Reading the interface of a minibinder against a Digitaria exilis protein

The surface covered by this binder was a largely hydrophobic stretch of helix on the target, bordered by loops, a short strand and the C-terminal tail. The target was a bifunctional inhibitor/plant lipid transfer protein/seed storage helical domain-containing protein from Digitaria exilis, and the binder was a 69-residue design with three helices. All the structures and binding outcomes here were computed, and none was measured.

Target sequence: MMTTRGFLQVLVFGLVFTMFTIDQTWGEPDCYREKALVREHCMESITRKGDYVRPSEACCHMVDQSDMTCICRNITLEDEKEISVAKFLWVAINCEKPVESGTECGSKYLYDAFL

Starting binder: QEELEKEELKEQIYANFQTILEEMAENPDGDELQSIMEPPEFQEMYQEFREFKRRKRREARRRRRAKAQ

A model of the two together, with the target as the first chain:
């Protein structure tokens, strides 16, 4: 029997699903452009290939304009085939924009150093 | 207030640095990561990091003794 109660239950489930979908879409700032720019200008310093190279002025300029914590949360396992998280964090330190503790950076988690 | 902000910045920096050290420990034969340690600024930060952790451990011990009294 399709009652007003069954109709209300469908509406409630629909509203919850909509709210859940919307929240996931709006949960994090979009930093994909910043990630692409930092990757482009800093790749020499963050690449897994070869020796570490100090970040250039162009690299640090992009880092200064970017949310490095957001970029960290968006480093995929595929990205880690080409990008070293250690070099990325060292670049962040050297550009004076350390990533916040308590966040994920690729497959790594930044714990408080005082543990 | 300036001293507190300086300490918070150091905590952020050293959280990043600790993660670098952990990744290097997980991949000890990685030549690319070994090169990060060669510049003097890395060695300087390593010494500062060790001093920071020793200081924090002493502060934690003093707090425990004060609470026990």
């Amino acid at each position: 029997m399709m009652t007003t109660r069954g109709f209300l239950q469908v509406l409630v489930f629909g509203l919850v699903f909509t709210m859940f979908t919307i929240d996931q879409t709006w949960g994090e700032p979009d930093c994909y452009r910043e990630k692409a720019l930092v990757r482009e200008h800093c790749m020499e310093s963050i690449t897994r290939k070869g020796d570490y190279v100090r970040p250039s002025e162009a690299c640090c300029h992009m880092v200064d304009q970017s949310d490095m914590t957001c970029i960290c949360r968006n480093i995929t396992l595929e990205d880690e085939k080409e990008i070293s998280v250690a070099k990325f964090l060292w670049v962040a330190i050297n550009c004076e924009k350390p990533v916040e503790s308590g966040t994920e950076c690729g497959s790594k988690y930044l714990y408080d150093a005082f543990l | 207030q300036e001293e507190l902000e300086k300490e918070e910045l150091k905590e952020q920096i050293y959280a990043n640095f600790q993660t670098i050290l952990e990744e290097m420990a997980e991949n000890p034969d990685g030549d690319e990561l070994q090169s990060i340690m060669e510049p003097p600024e890395f060695q300087e930060m390593y010494q500062e990091f060790r001093e920071f952790k020793r200081r924090k451990r002493r502060e934690a011990r003093r707090r425990r003794r004060a609470k026990a009294q």

At the start, the binder's first helix lay across target Ala86, Leu89, Trp90, Ile93 and Pro98. Its second helix met the target loop around Tyr52, and its third reached target Trp90 and the tail at Ala113 and Phe114. A script chose the edits, and each candidate was compared with the baseline, meaning the best design up to that point.

1. With Gln12 to Tyr, Tyr14 to Phe, Gln18 to Trp and Thr19 to Tyr in the first helix, the binder was predicted to bind far worse. Gln12 had rested on target Pro98 and Glu100, Gln18 on target Ala113, and Thr19 on target Leu89 and Leu110, while Tyr14 only grazed Ala113. The candidate could not be placed reliably, so its new contacts were unknown. Crowding by the larger rings was a possible cause. The starting design remained the baseline.

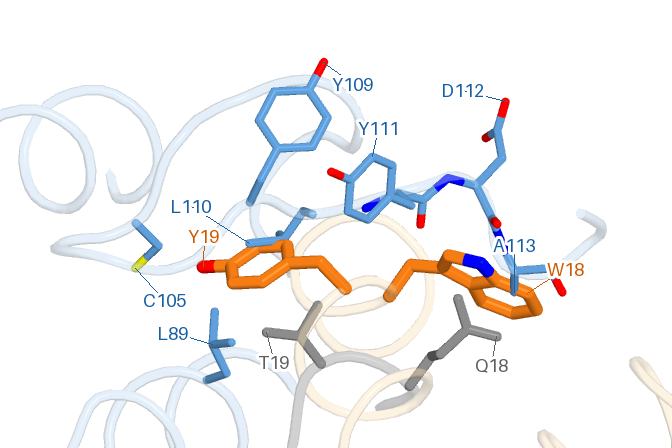
Thr19 to Tyr and Gln18 to Trp, overlaid on the earlier pose near target Leu89, Leu110 and Ala113, with old side chains gray, new ones orange and target residues blue. Here and below, any dashes link polar atoms that lie close in one sampled model; the text goes by what most predictions agree on, which may be fewer bonds.

2. Ile13 to Arg, Thr19 to Val, Leu33 to Met and Met45 to Tyr together hurt predicted binding. In the first helix, Arg13 kept target Pro98 but lost Ile93, and Val19 added target Lys108 to its neighbors. Met33 in the second helix settled against target Ala86, and Tyr45 in the third kept target Trp90 and Ile93. Binder Lys53 also lost its hydrogen bond to the target Ala113 backbone. No single edit could be blamed, and all were dropped.

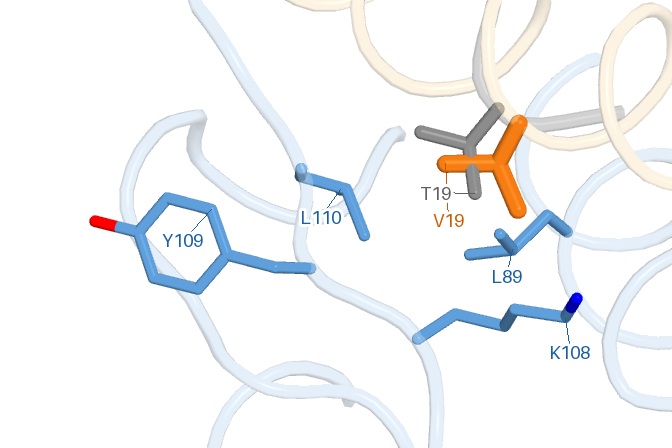
Thr19 to Val beside target Leu89, Lys108 and Leu110.

3. For Gln12 to Met, Asn16 to Ile, Ile20 to Ala and Glu32 to Ala, the computed consequence was a large loss. Asn16, in the middle of the first helix, had hydrogen bonded to the target Val99 backbone, which an isoleucine side chain cannot do. Ala20 gave up most of Ile20's hold on target Ala86, Leu89 and Trp90, and Ala32 left target Arg48. Met12 kept its neighbors, but the pose shifted, bringing Ile16 onto the patch Ile20 had covered. Losing both a polar anchor and a hydrophobic one probably let the helix slide. The baseline stood.

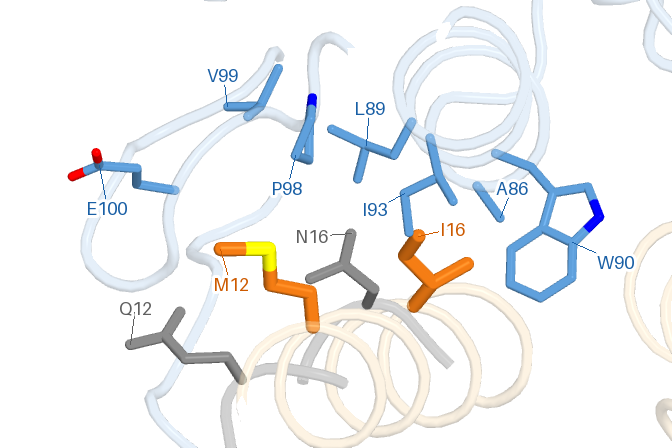
Asn16 to Ile and Gln12 to Met near target Leu89, Trp90, Ile93 and Pro98, with the old binder overlaid on the new pose.

4. With Ile13 to Trp alone, the binder was expected to bind worse. Isoleucine had sat between target Ile93 and Pro98, whereas tryptophan left Ile93 and lay against Glu96 and Pro98. The indole was presumably too bulky for that spot, and the edit was discarded.

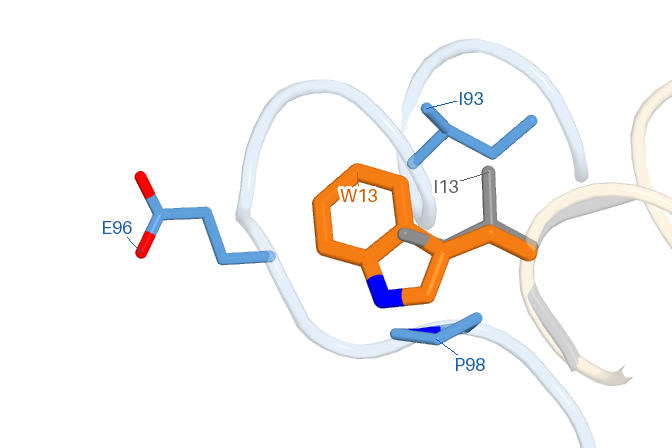
Ile13 to Trp with target Ile93, Glu96 and Pro98.

5. Ile13 to Arg, Phe17 to Tyr, Glu41 to Phe and Lys53 to Asp hurt modelled binding badly. Arg13 kept both target Ile93 and Pro98 this time, but nearby Tyr17 lost Ile93 and held only Trp90. In the third helix, Phe41 traded a salt bridge with target Arg54 for contact with Trp90, and Asp53 lost the hydrogen bond to the target Ala113 backbone. Those losses may have added up. Nothing was carried forward.

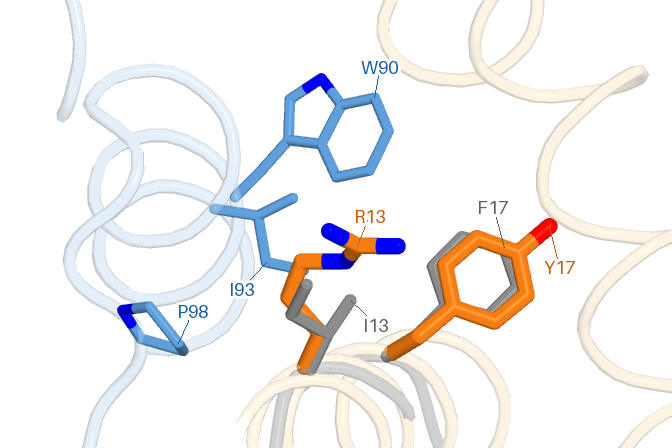
Ile13 to Arg and Phe17 to Tyr against target Trp90, Ile93 and Pro98.

6. Glu32 to Lys made essentially no difference to predicted complex formation. This second-helix side chain moved from target Arg48 to Gly50. Tolerance of a charge reversal suggested an exposed position where a flexible side chain could simply turn away. The baseline kept Glu32.

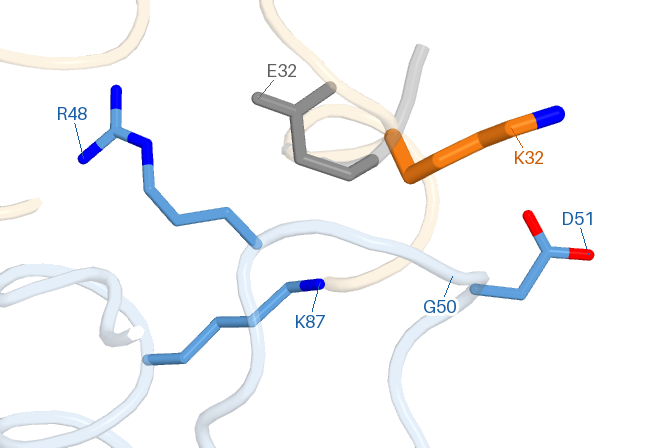
Glu32 to Lys near target Arg48 and Gly50.

7. With Tyr14 to Phe by itself, the binder was predicted to bind about the same. Tyrosine had only brushed target Ala113, and phenylalanine leaned on target Phe114. Binder Lys53 also moved onto Phe114 but lost its backbone hydrogen bond, while binder Lys56 lost contact with that ring. Contacts at the tail seemed to be exchanged without net benefit, and Tyr14 stayed.

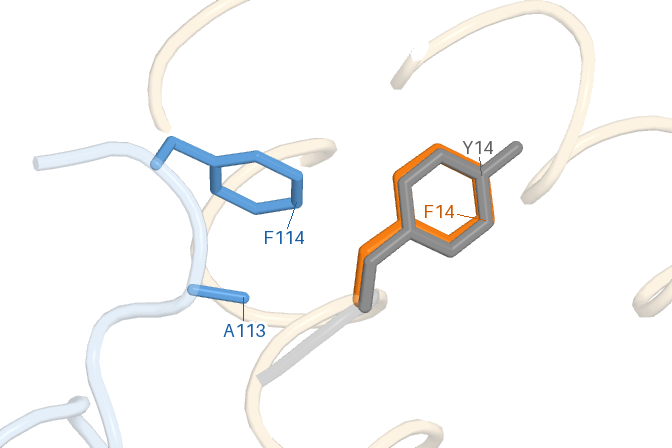
Tyr14 to Phe beside target Ala113 and Phe114.

8. Phe17 to Leu, Glu23 to Gln, Leu33 to Phe and Lys56 to Glu were computed to hurt binding. Leu17 lost target Trp90 and hardly reached Ile93, and Glu56 came away from target Phe114. Gln23 preserved the hydrogen bond to the target Ala86 backbone, though it gave up a negative charge beside target Lys108. Phe33 made contact with Ala86. Thinner hydrophobic packing at position 17 was a reasonable but unproven suspect, and the set was dropped.

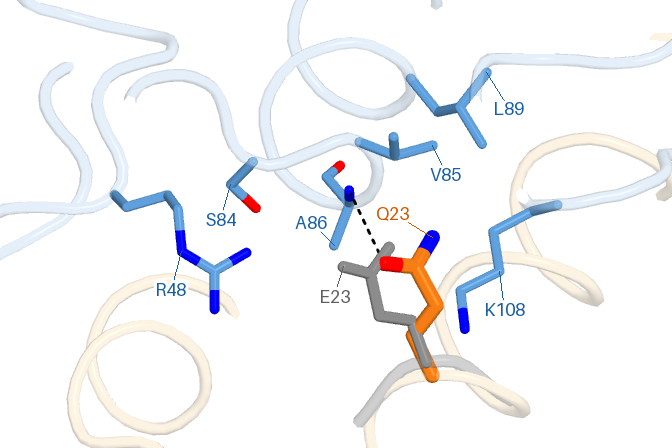
Glu23 to Gln among target Val85, Ala86 and Lys108.

9. For Ile36 to Val, the modelled effect on the complex was about nil. The shorter second-helix side chain still touched target Tyr52, Lys87 and Trp90. It lost target Ala86, but binder Leu33 picked that contact up, perhaps compensating. The baseline was unchanged.

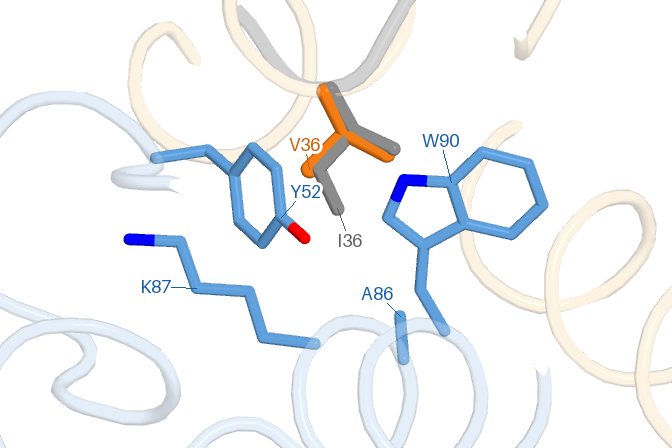
Ile36 to Val with target Tyr52, Ala86, Lys87 and Trp90.

10. With Glu23 to Gln, Glu32 to Asn, Pro39 to Gly and Phe42 to Asn, the binder was expected to bind far worse. Gln23 again held the target Ala86 backbone. Asn32 hydrogen bonded to target Asp51 and Tyr52, while binder Ser35 lost its hold on both. Asn42 still touched target Trp90, but with a small polar amide in place of a ring. Gly39 lost a faint contact with target Arg54 and may have loosened the loop before the third helix. These last two edits could explain the drop, though neither was isolated. None was kept.

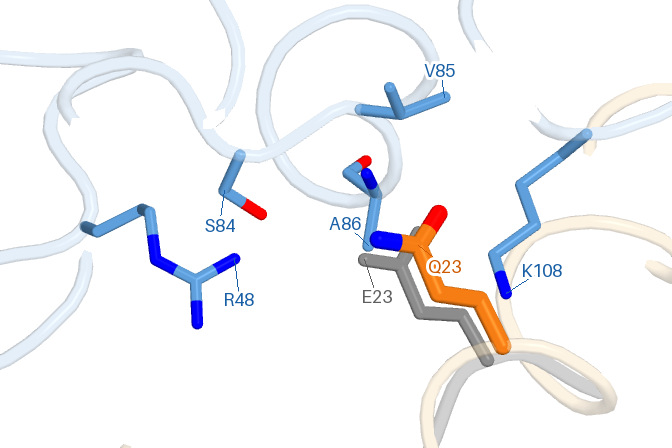
Glu23 to Gln near target Arg48, Ala86 and Lys108.

11. Gln18 to Gly, Asp31 to Glu, Met45 to Phe and Lys53 to Met sharply hurt predicted binding. Gly18 lost target Ala113 and put a poor helix former inside the first helix. Met53 rested on target Phe114 but could not donate lysine's hydrogen bond. Phe45 retained target Trp90 and Ile93, and Glu31 lost only a marginal contact with target Asp51. The contacts alone did not explain so large a fall, and the starting design stayed the baseline.

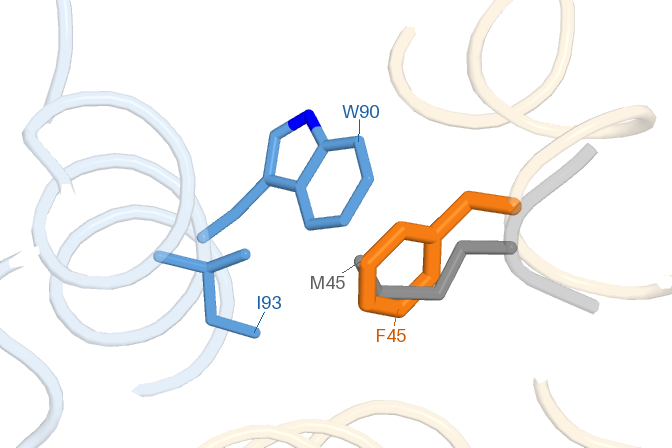
Met45 to Phe against target Trp90 and Ile93.

12. For Gln12 to His, the computed consequence was a gain. Histidine kept glutamine's contacts with target Pro98 and Glu100 and added a hydrogen bond to the target Ser101 backbone. Binder Thr19 also reached target Lys108. The compact polar ring probably helped by fastening the first helix to the loop already held by binder Asn16. This candidate became the baseline.

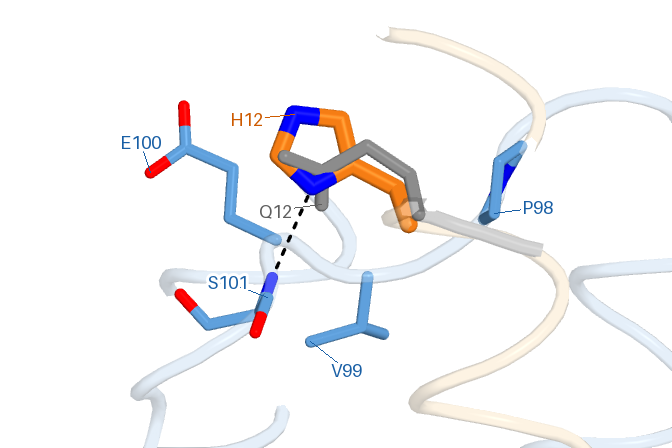
Gln12 to His beside target Pro98, Glu100 and Ser101.

13. With Leu9 to Arg, Ile13 to Ser, Thr19 to Ala and Ala60 to Arg added, the binder was predicted to bind better. Arg9 and Ser13 both stayed on target Pro98, although Ser13 lost Ile93, and Ala19 retained only target Leu110. Arg60, in the third helix, reached the target Phe114 backbone with a hydrogen bond where alanine had made no lasting contact. Binder Glu23 exchanged its hydrogen bond to target Ala86 for a salt bridge with Lys108, and binder Glu32 formed one with target Arg48. The new polar contacts may have outweighed the lost packing, but the credit belonged to the set. All four edits joined His12 in the baseline.

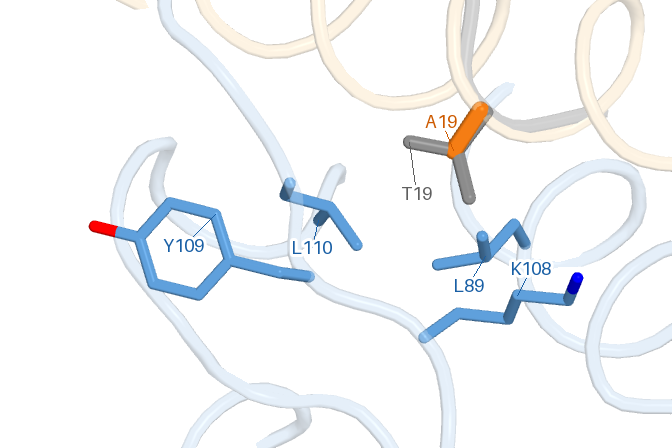
Thr19 to Ala near target Leu89, Lys108 and Leu110.

14. Ile36 to Met was neutral for modelled binding. Methionine kept target Tyr52, Lys87 and Trp90 and also reached Ala86. Together with the valine result, this suggested that the site accepted aliphatic side chains of varying length. Ile36 stayed.

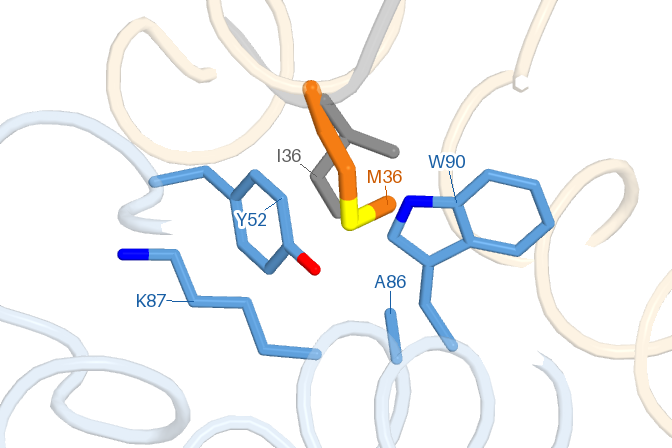
Ile36 to Met with target Tyr52, Ala86, Lys87 and Trp90.

15. Glu32 to Asp left predicted complex formation about the same. The shorter acid still touched target Arg48 and gained Lys87, but the salt bridge was gone. That bridge apparently contributed little, or the new contact offset it. The edit was not adopted.

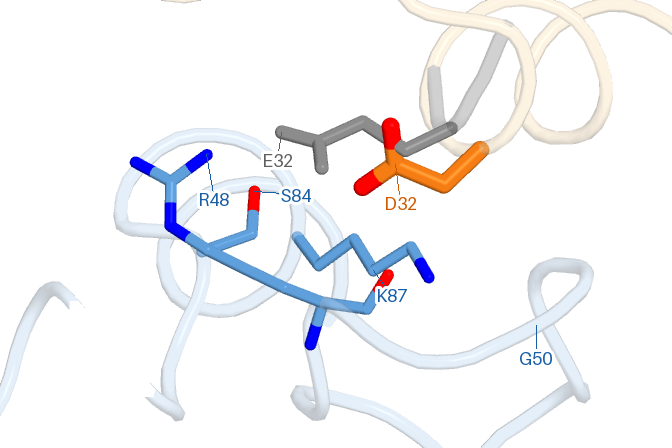
Glu32 to Asp near target Arg48 and Lys87.

16. With Tyr14 to Phe on the current baseline, the binder was again expected to bind about the same. Either ring only skimmed target Ala113, so the hydroxyl seemed to matter little. The baseline was retained.

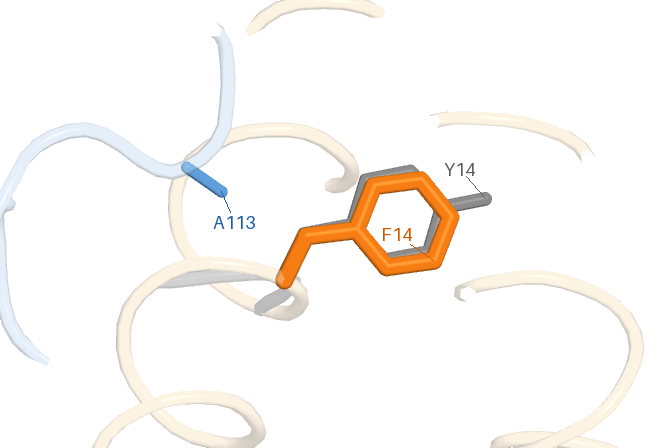
Tyr14 to Phe beside target Ala113.

The best design overall was candidate 13, carrying Leu9 to Arg, Gln12 to His, Ile13 to Ser, Thr19 to Ala and Ala60 to Arg. It was predicted to bind better than the start, with a confidently modelled interface.

Final binder: QEELEKEERKEHSYANFQAILEEMAENPDGDELQSIMEPPEFQEMYQEFREFKRRKRRERRRRRRAKAQ

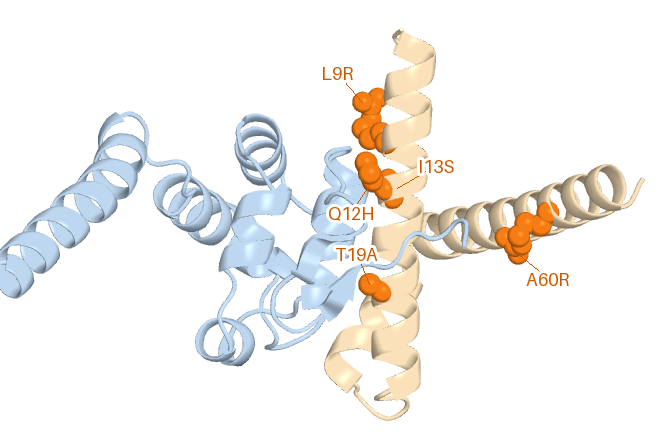
The final complex, with the target pale blue, the binder pale orange and side chains that differ from the start shown as orange spheres.

Overall, the predictions favored a hydrophobic center with polar anchors around it. Binder Phe17, Ile20, Ile36, Phe42 and Met45 surrounded target Trp90. Position 36 accepted valine or methionine, while every candidate that altered one of the others lost ground, always in company with further edits.

Around that center, the favored side chains were those able to hydrogen bond to the target's backbone: binder His12 to Ser101, the only gain from a lone edit, along with Asn16 to Val99, Ser35 to Tyr52, Lys53 to Ala113 and Arg60 to Phe114. Acids at binder positions 23, 26 and 41 paired with target Lys108 and Arg54, whereas positions 14 and 32 were permissive.

Small residues served at binder positions 13 and 19, and the predictions argued against tryptophan at 13. On the weaker evidence of combined edits, they also argued against crowding the first helix with large rings, putting glycine at 18 or 39, and trading central hydrophobic residues for smaller or polar ones.